The target was a bacterial YdhG-like domain-containing protein.

Target sequence: MPSEKNFTPIFDQLKKILKEYEPEMVVKTDSSEQYYLDTHKINPVNNKIIFFAATIIKKNYVSFYLMPIYSYPELLNEIPDSLRKRMQGKSCFNFKAPDDDLFQELKILTNKGYQKYKEMDLI

Starting minibinder sequence: DEEIYRLVEARVKELLEAGKRGAANDLMMAYMFLYGEDPSGGSDYFQRLMELIAEFDDEDADFDDEDQ

Structure prediction before any mutation:
Amino acid sequence: MPSEKNFTPIFDQLKKILKEYEPEMVVKTDSSEQYYLDTHKINPVNNKIIFFAATIIKKNYVSFYLMPIYSYPELLNEIPDSLRKRMQGKSCFNFKAPDDDLFQELKILTNKGYQKYKEMDLI
Amino acid sequence: DEEIYRLVEARVKELLEAGKRGAANDLMMAYMFLYGEDPSGGSDYFQRLMELIAEFDDEDADFDDEDQ
Repeated sequence: MPSEKNFTPIFDQLKKILKEYEPEMVVKTDSSEQYYLDTHKINPVNNKIIFFAATIIKKNYVSFYLMPIYSYPELLNEIPDSLRKRMQGKSCFNFKAPDDDLFQELKILTNKGYQKYKEMDLI
Repeated sequence: DEEIYRLVEARVKELLEAGKRGAANDLMMAYMFLYGEDPSGGSDYFQRLMELIAEFDDEDADFDDEDQ
């Protein structure tokens, strides 16, 4: 039984959320299966590149990783339970199907993460 | 650097084999937060961990959100 799930529509929508930030970021990976953004900033404590966000197709779902919510978990205080249920750990959201309402909420959260990082001079 | 990565990779695999995917993701993010990537771009350890987690699966894998 061929059961290749087509996650490309989900990936494309999640990538679209991140593409808004591309002019201010470093695109580390841009493929059919992964889109990965670093900031231009170097963490002064450890002298390493600051990761911003990525989306990647996995075997059973599409993941969206957002570093700002790992660093500042208070950003999650007001997200809806429906989006919170998609979390796997503290910084990853997984999706098996398109959901315009959830993607809009994720877009809002991503922007809050961006603004927090910009405020803290991490972008 | 390689030695730290190998320890993290081994622990990520242990968590995945135990069905603790959330904890595996959190360890990978902690690794990236603490050890990041050099500006020269000589390694891709974060990318390797993402792909390790992405490829770890079986036919009846379910999500576990049990990090209490």

All structures here were computed rather than measured, and every statement about binding is a prediction drawn from scoring the modeled interface.

The first mutant, Asp65Ile, was level with the starting baseline by the score. The binder's loop residue Asp65 had only brushed target Met87 and Gln88, and isoleucine made no lasting contact, so there was apparently little to lose.

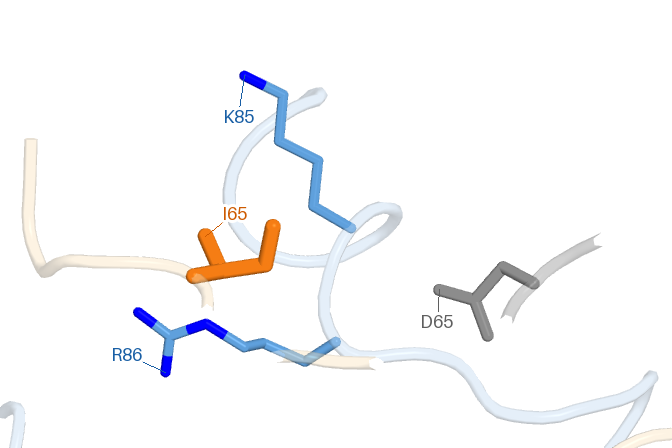
Asp65Ile near target Lys85 and Arg86, with the old binder laid onto the new pose, the old side chain gray, the new one orange and target residues blue. Throughout, dashed lines are the polar contacts of just the one model drawn; the discussion ignores those that don't recur across predictions.

Tyr35Arg with Glu51Met was computed to be neutral. In binder helix 2, Tyr35 had grazed target Asn46 and Lys48, and arginine put a like charge near that lysine. In helix 3, Glu51 had no steady partner, and methionine only just reached target Ile56. Neither substitution was kept.

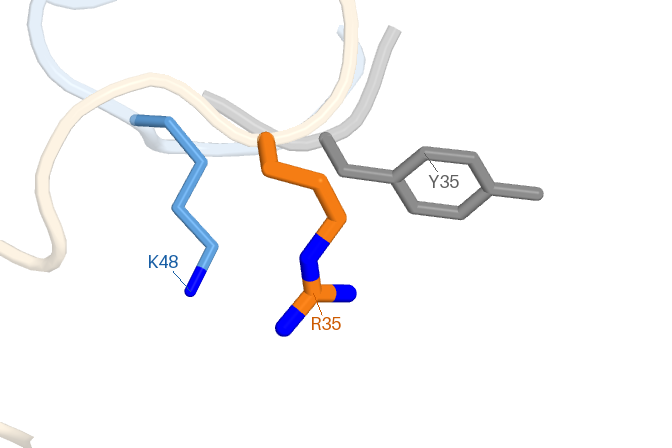
Tyr35Arg beside target Lys48.

The double mutant Glu37Leu and Pro39Leu underperformed in silico. In the binder loop after helix 2, Glu37 had formed a salt bridge with target Lys28 and a backbone hydrogen bond with target Ile49, despite lying near target Asp38. Binder Pro39 had rested on target Ile42. The mutant could not be docked reliably, and the loss could not be assigned to either leucine.

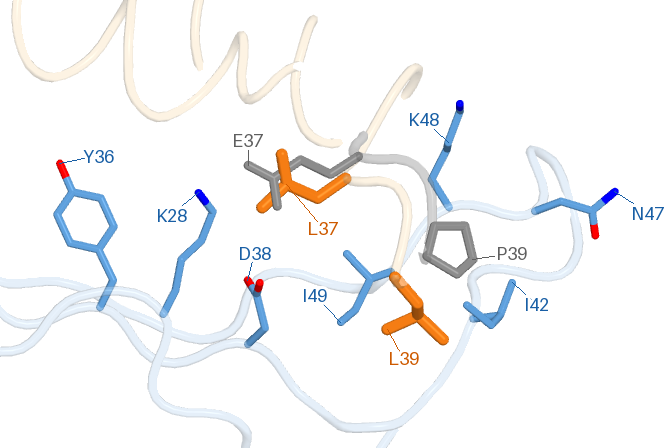
Glu37Leu and Pro39Leu among target Lys28, Asp38, Ile42 and Ile49.

Asn25Tyr was expected to reduce affinity. From binder helix 2, Asn25 had hydrogen-bonded to target Tyr65 and to both the side chain and backbone of Gln88, while packing against Tyr65 and Cys92. Tyrosine left the binding mode uncertain, probably because a large ring could not reproduce the bonds of a compact amide.

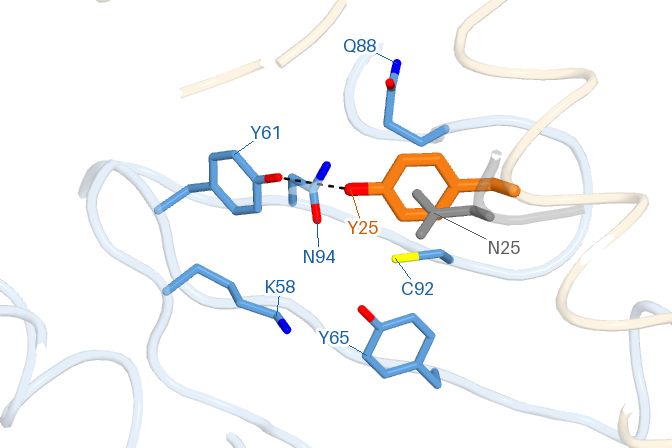
Asn25Tyr with target Tyr65, Gln88 and Cys92.

Glu37Asp performed about as well as the baseline in silico and was set aside. The shorter acid preserved the salt bridge to target Lys28 and the backbone bond to Ile49. It added a hydrogen bond to target Tyr36, and binder Pro39 reached target Lys48. However, the acid still sat against target Asp38, where repulsion may have offset those gains.

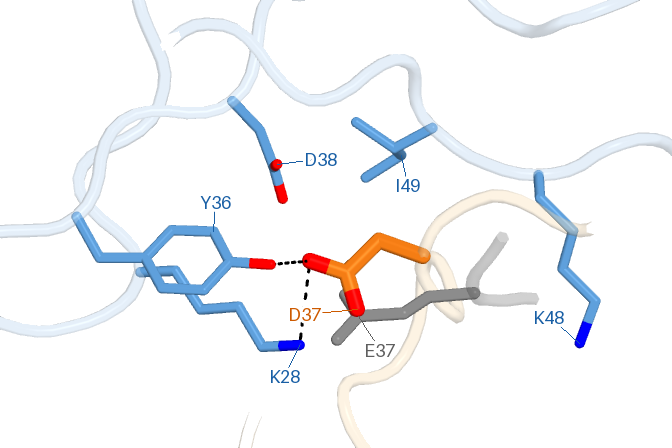
Glu37Asp with target Lys28, Tyr36, Asp38 and Ile49.

Together, Asp26Asn and Pro39Asp were inferior by the score. In binder helix 2, Asn26 packed on target Gly89 and Lys90 and bonded to the Lys90 backbone, just as aspartate had. Binder Asp39 lost proline's contact with target Ile42, and binder Phe33 came off target Tyr70. The lost contacts cast suspicion on position 39, although this mutant did not isolate it.

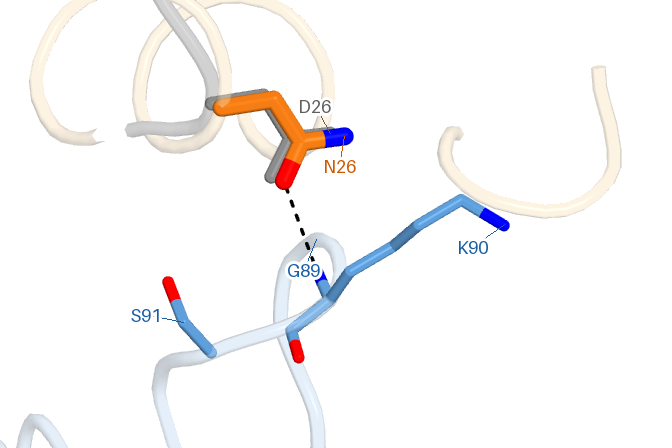
Asp26Asn against target Gly89, Lys90 and Ser91.

Asp26Trp was computed to be strongly unfavorable. Binder Asp26 had lain against the target's Gly89–Lys90 loop, bonding to its backbone, and with tryptophan no dependable complex emerged. An indole was presumably too bulky for such a close approach.

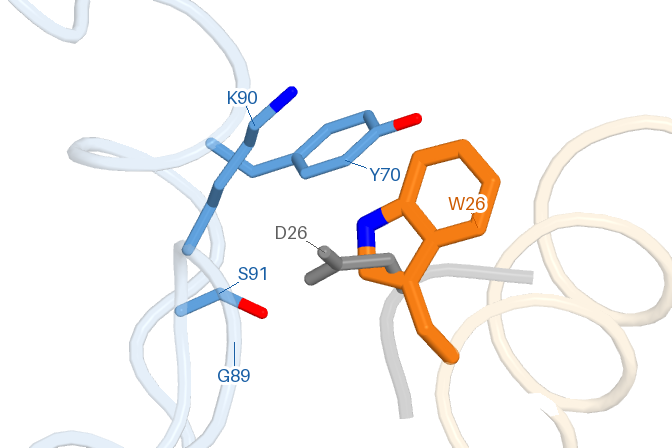
Asp26Trp laid onto the earlier design's pose, near target Tyr70, Gly89, Lys90 and Ser91.

Arg21Ile outperformed the starting design in silico and became the baseline. Both side chains packed on target Gln88 from binder helix 2. Elsewhere, binder Asp58 gained a hydrogen bond to Gln88, while binder Asn25 lost its contact with target Cys92. Arginine had made no salt bridge, so a compact hydrophobic residue may have supplied the same packing and left Gln88 more accessible.

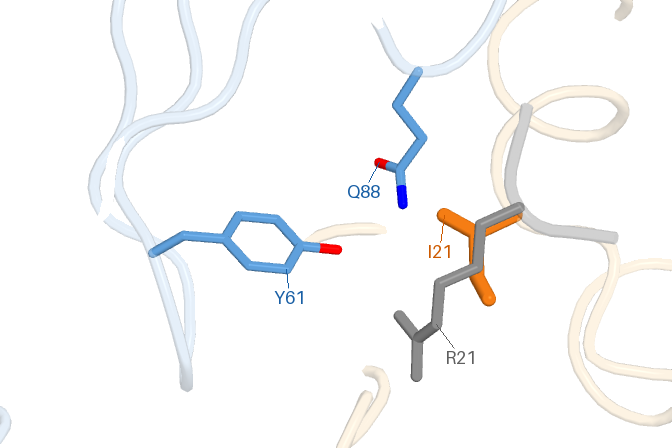
Arg21Ile near target Tyr61 and Gln88.

On this baseline, Asp26Ser was expected to lower affinity. Serine lost the bond to the backbone of target Lys90 and only skimmed Tyr70, Gly89 and Lys90, suggesting that it was too short. Binder Asp58 also lost its bond to target Gln88. New contacts from binder Met29 to target Tyr65 and from binder Gln47 to target Thr29 did not compensate.

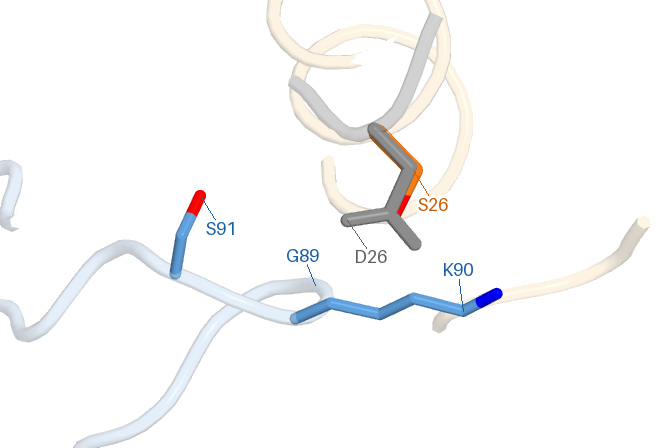
Asp26Ser facing target Gly89, Lys90 and Ser91.

Met32Arg was superior by the score and was carried forward. Methionine, in binder helix 2, had simply packed on target Phe51. Arginine retained that contact, reached target Met67, formed a salt bridge with target Asp38, and hydrogen-bonded to target Tyr36 and the Ile49 backbone. It seemed to suit a site where a hydrophobic patch bordered an acid, with its aliphatic stem covering the former and its guanidinium pairing with the latter. Binder Glu37 meanwhile withdrew from target Lys28, Tyr36 and Asp38, while binder Asn25 and Gln47 picked up target Cys92 and Thr29, respectively.

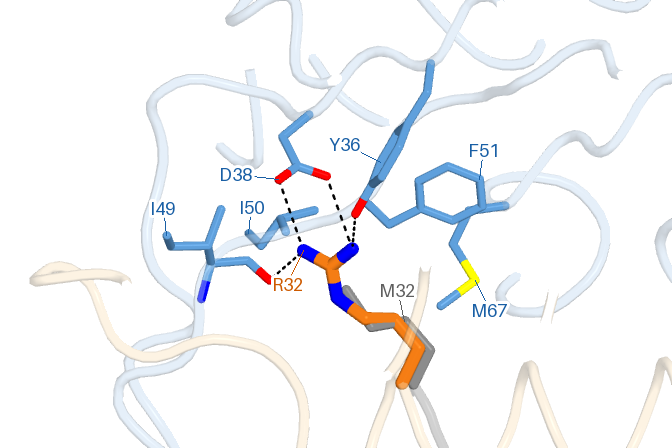
Met32Arg among target Tyr36, Asp38, Ile49, Phe51 and Met67.

Phe46Trp underperformed the baseline in silico. From binder helix 3, tryptophan packed on target Tyr36 and Phe51, as phenylalanine had. Binder Gln47 lost its bond to target Thr29, and binder Glu37 returned to its position near target Lys28 and Asp38. The larger ring may have displaced its neighbors, though the contacts gave no clear cause.

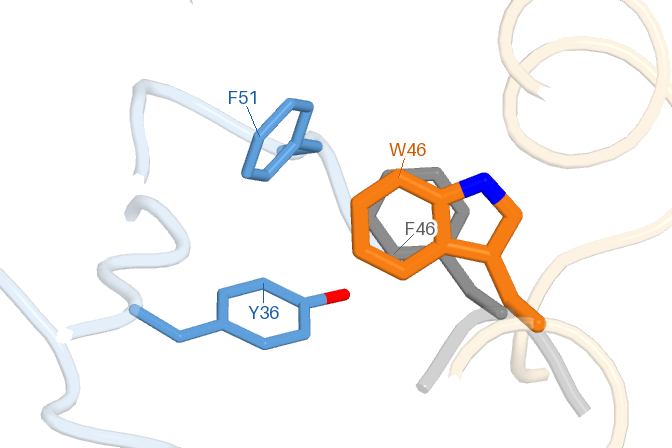
Phe46Trp against target Tyr36 and Phe51.

Asp26Asn on its own was computed to make little difference and was not retained. Asparagine kept the packing on target Gly89 and Lys90 and the backbone bond, although binder Asn25 lost a bond to target Gln88. Size and hydrogen bonding therefore seemed more important than charge at position 26. This also pointed to Pro39Asp as the earlier liability, with the caveat that the baseline had since changed.

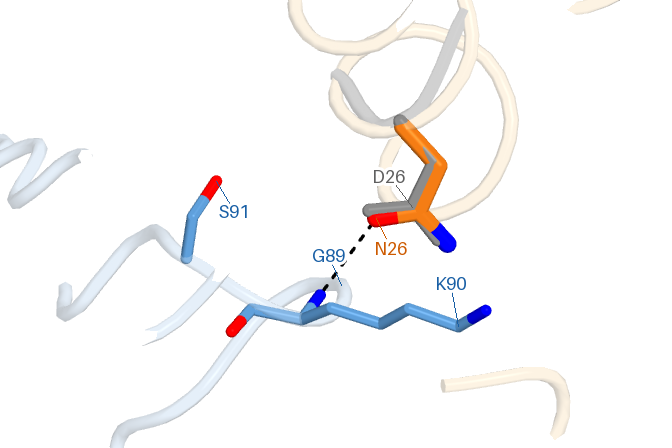
Asp26Asn with target Gly89, Lys90 and Ser91.

Phe33Met combined with Glu37Ser was expected to enhance affinity, and both entered the baseline. In binder helix 2, Met33 matched phenylalanine's packing on target Met67 and Tyr70 and its backbone bond to target Asn46. Binder Ser37 still lay against target Ile49 but lacked the backbone bond. The new contacts came from binder Asp44, which formed a salt bridge with target Lys28 and both bonded to and packed on target Tyr36. Removing one acid may have let another settle in, but neither substitution was tested alone.

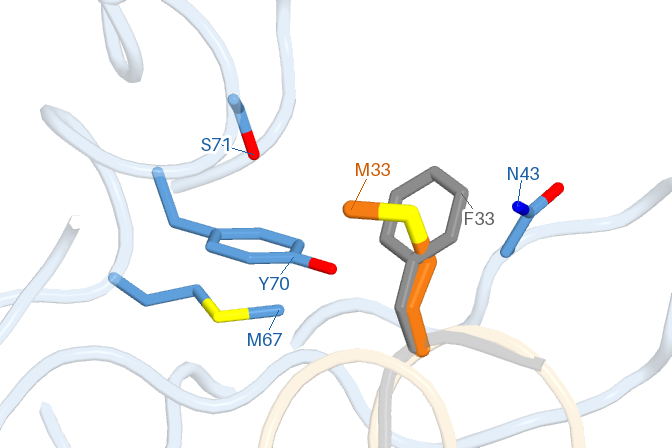
Phe33Met near target Met67, Tyr70 and Ser71.

Phe46Tyr was computed to be unfavorable. The binder's new tyrosine hydrogen-bonded to target Lys28 and stayed on Tyr36, but left Phe51. Binder Asp44 lost its hold on target Tyr36, and binder Met29 left target Ser91, although binder Met50 gained packing on target Ile56 and Tyr65. The hydroxyl may have drawn the ring away from its hydrophobic seat.

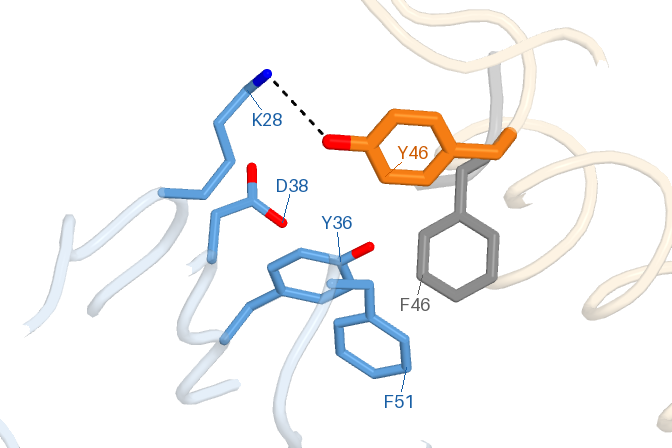
Phe46Tyr with target Lys28, Tyr36, Asp38 and Phe51.

By the score, Phe46Asn was far inferior to the baseline. The model could no longer place the binder with confidence, and a small amide was unlikely to replace a ring packed against target Tyr36 and Phe51. With tryptophan and tyrosine also falling short, the site appeared to prefer a nonpolar ring of phenylalanine's size.

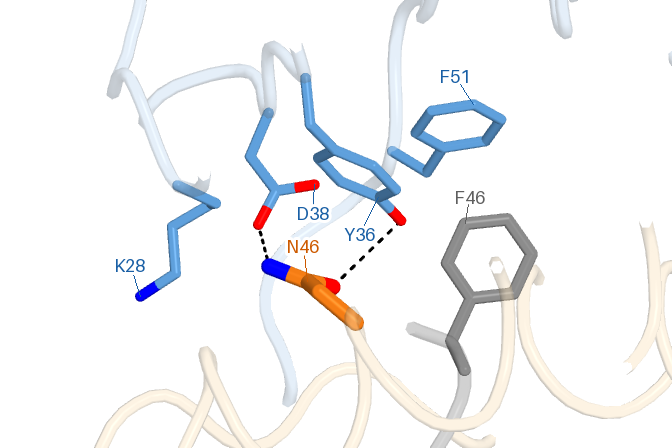
Phe46Asn near target Lys28, Tyr36, Asp38 and Phe51.

Ala30Trp was expected to leave affinity about unchanged and was not adopted. Alanine in binder helix 2 had scarcely met target Tyr70. The mutant bonded to that residue through the binder backbone, but binder Asp64 lost its backbone bond to target Arg86. The indole gained no packing, consistent with a position at the interface's edge.

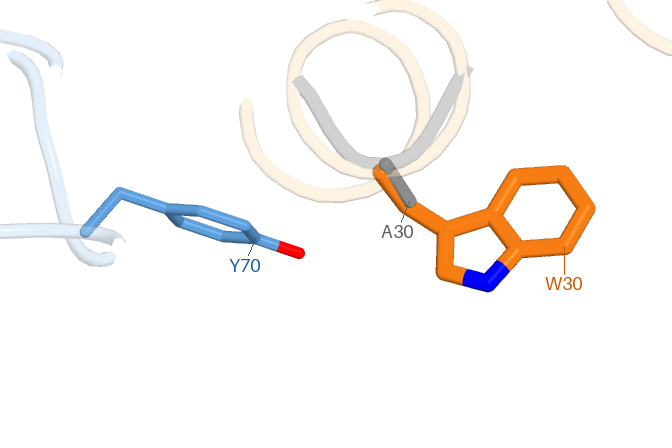
Ala30Trp beside target Tyr70.

Ala54Gln underperformed in silico. Alanine in binder helix 3 had packed on target Ile56 and Lys58, allowing a backbone-to-backbone bond with target Lys59. Glutamine kept the packing but traded that bond for one to the target Ile57 backbone. Among other shifts, binder Glu51 lost its bond to target Gln34, and binder Asp44 its packing on target Tyr36. The longer side chain may have prevented the helix from seating closely.

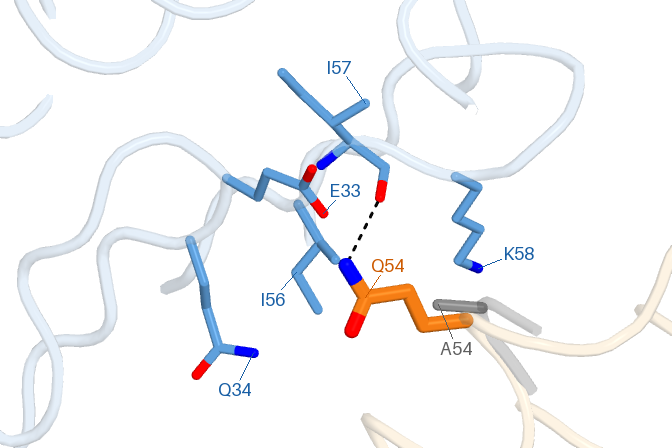
Ala54Gln among target Gln34, Ile56, Ile57 and Lys58.

Pairing Ala30Phe with Asp44Gln was expected to reduce affinity. Binder Phe30, like alanine, hardly reached target Tyr70. In the loop, binder Gln44 lost all of aspartate's contacts with target Lys28 and Tyr36, and binder Arg32 also lost its bond to Tyr36. Because position 30 had tolerated tryptophan, removal of the acid was the likelier cause, though it was not isolated.

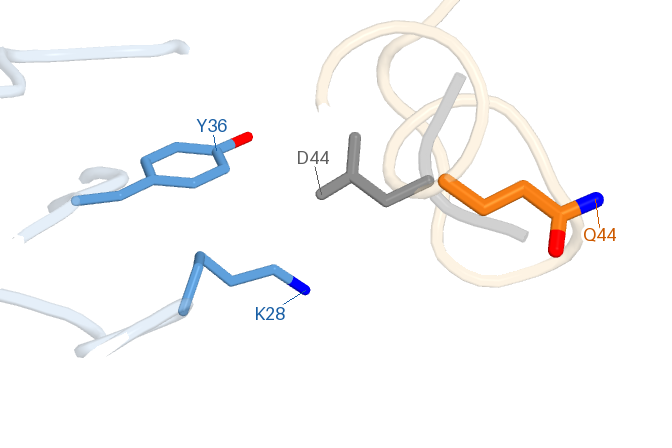
Asp44Gln near target Lys28 and Tyr36.

Pro39Arg with Asp58Glu was roughly equivalent to the baseline by the score, and neither was kept. Binder Arg39 exchanged packing on target Ile49 for a like charge near target Lys28. In the binder's C-terminal loop, Glu58 still bonded to and packed on target Tyr61, but lost the bonds to target Asn60 and Gln88. Neighboring binder residues also shed contacts, and the structure did not explain why these losses cost so little.

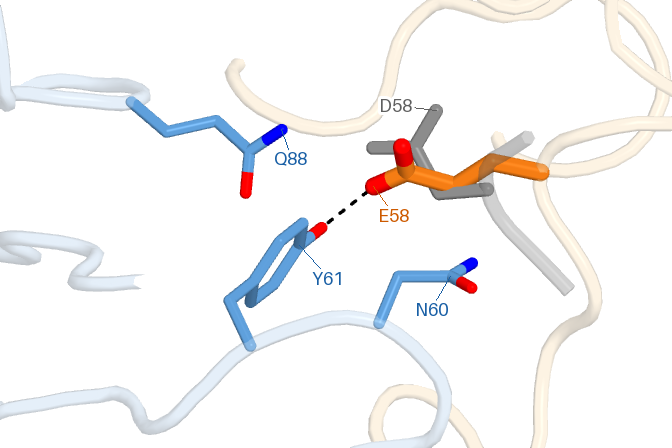
Asp58Glu with target Asn60, Tyr61 and Gln88.

The best design overall carried Arg21Ile, Met32Arg, Phe33Met and Glu37Ser. It was far superior to the starting design by the score, and its interface was predicted with confidence.

Final sequence: DEEIYRLVEARVKELLEAGKIGAANDLMMAYRMLYGSDPSGGSDYFQRLMELIAEFDDEDADFDDEDQ

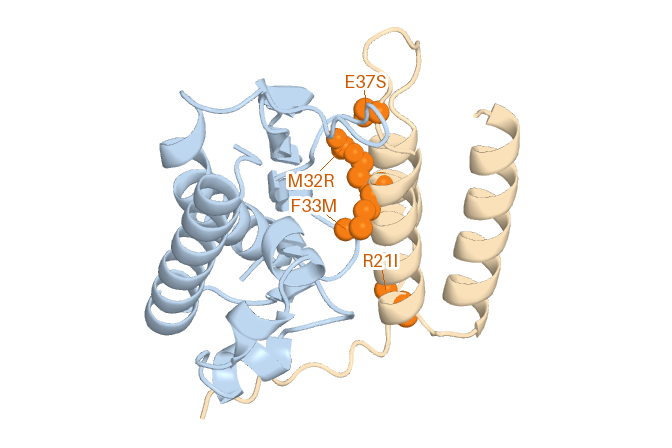
The final complex, with the target pale blue, the binder pale orange and the side chains that differ from the start shown as orange spheres.

The predictions favored a binder that covered the target's hydrophobic surface at Tyr36, Phe51, Tyr65, Met67 and Tyr70 while pairing with the charges along its border. Binder Phe46 was preferred over larger, hydroxylated or small polar replacements, and methionines at 28, 29, 33 and 50 supplied further packing. At the border, the models favored arginine at binder position 32 for target Asp38 and, less certainly, aspartate at 44 for target Lys28. Along the target's Gln88–Lys90 loop, they favored isoleucine at binder position 21, asparagine at 25, and aspartate or asparagine at 26.

The substitutions to avoid, by these predictions, were bulky aromatics at binder positions 25 and 26, a residue as short as serine at 26, and glutamine in place of the closely packed Ala54. Changes at binder positions 30, 35, 51 and 65 offered no computed gain, and an added hydrogen bond was often not enough when existing contacts were lost to make it.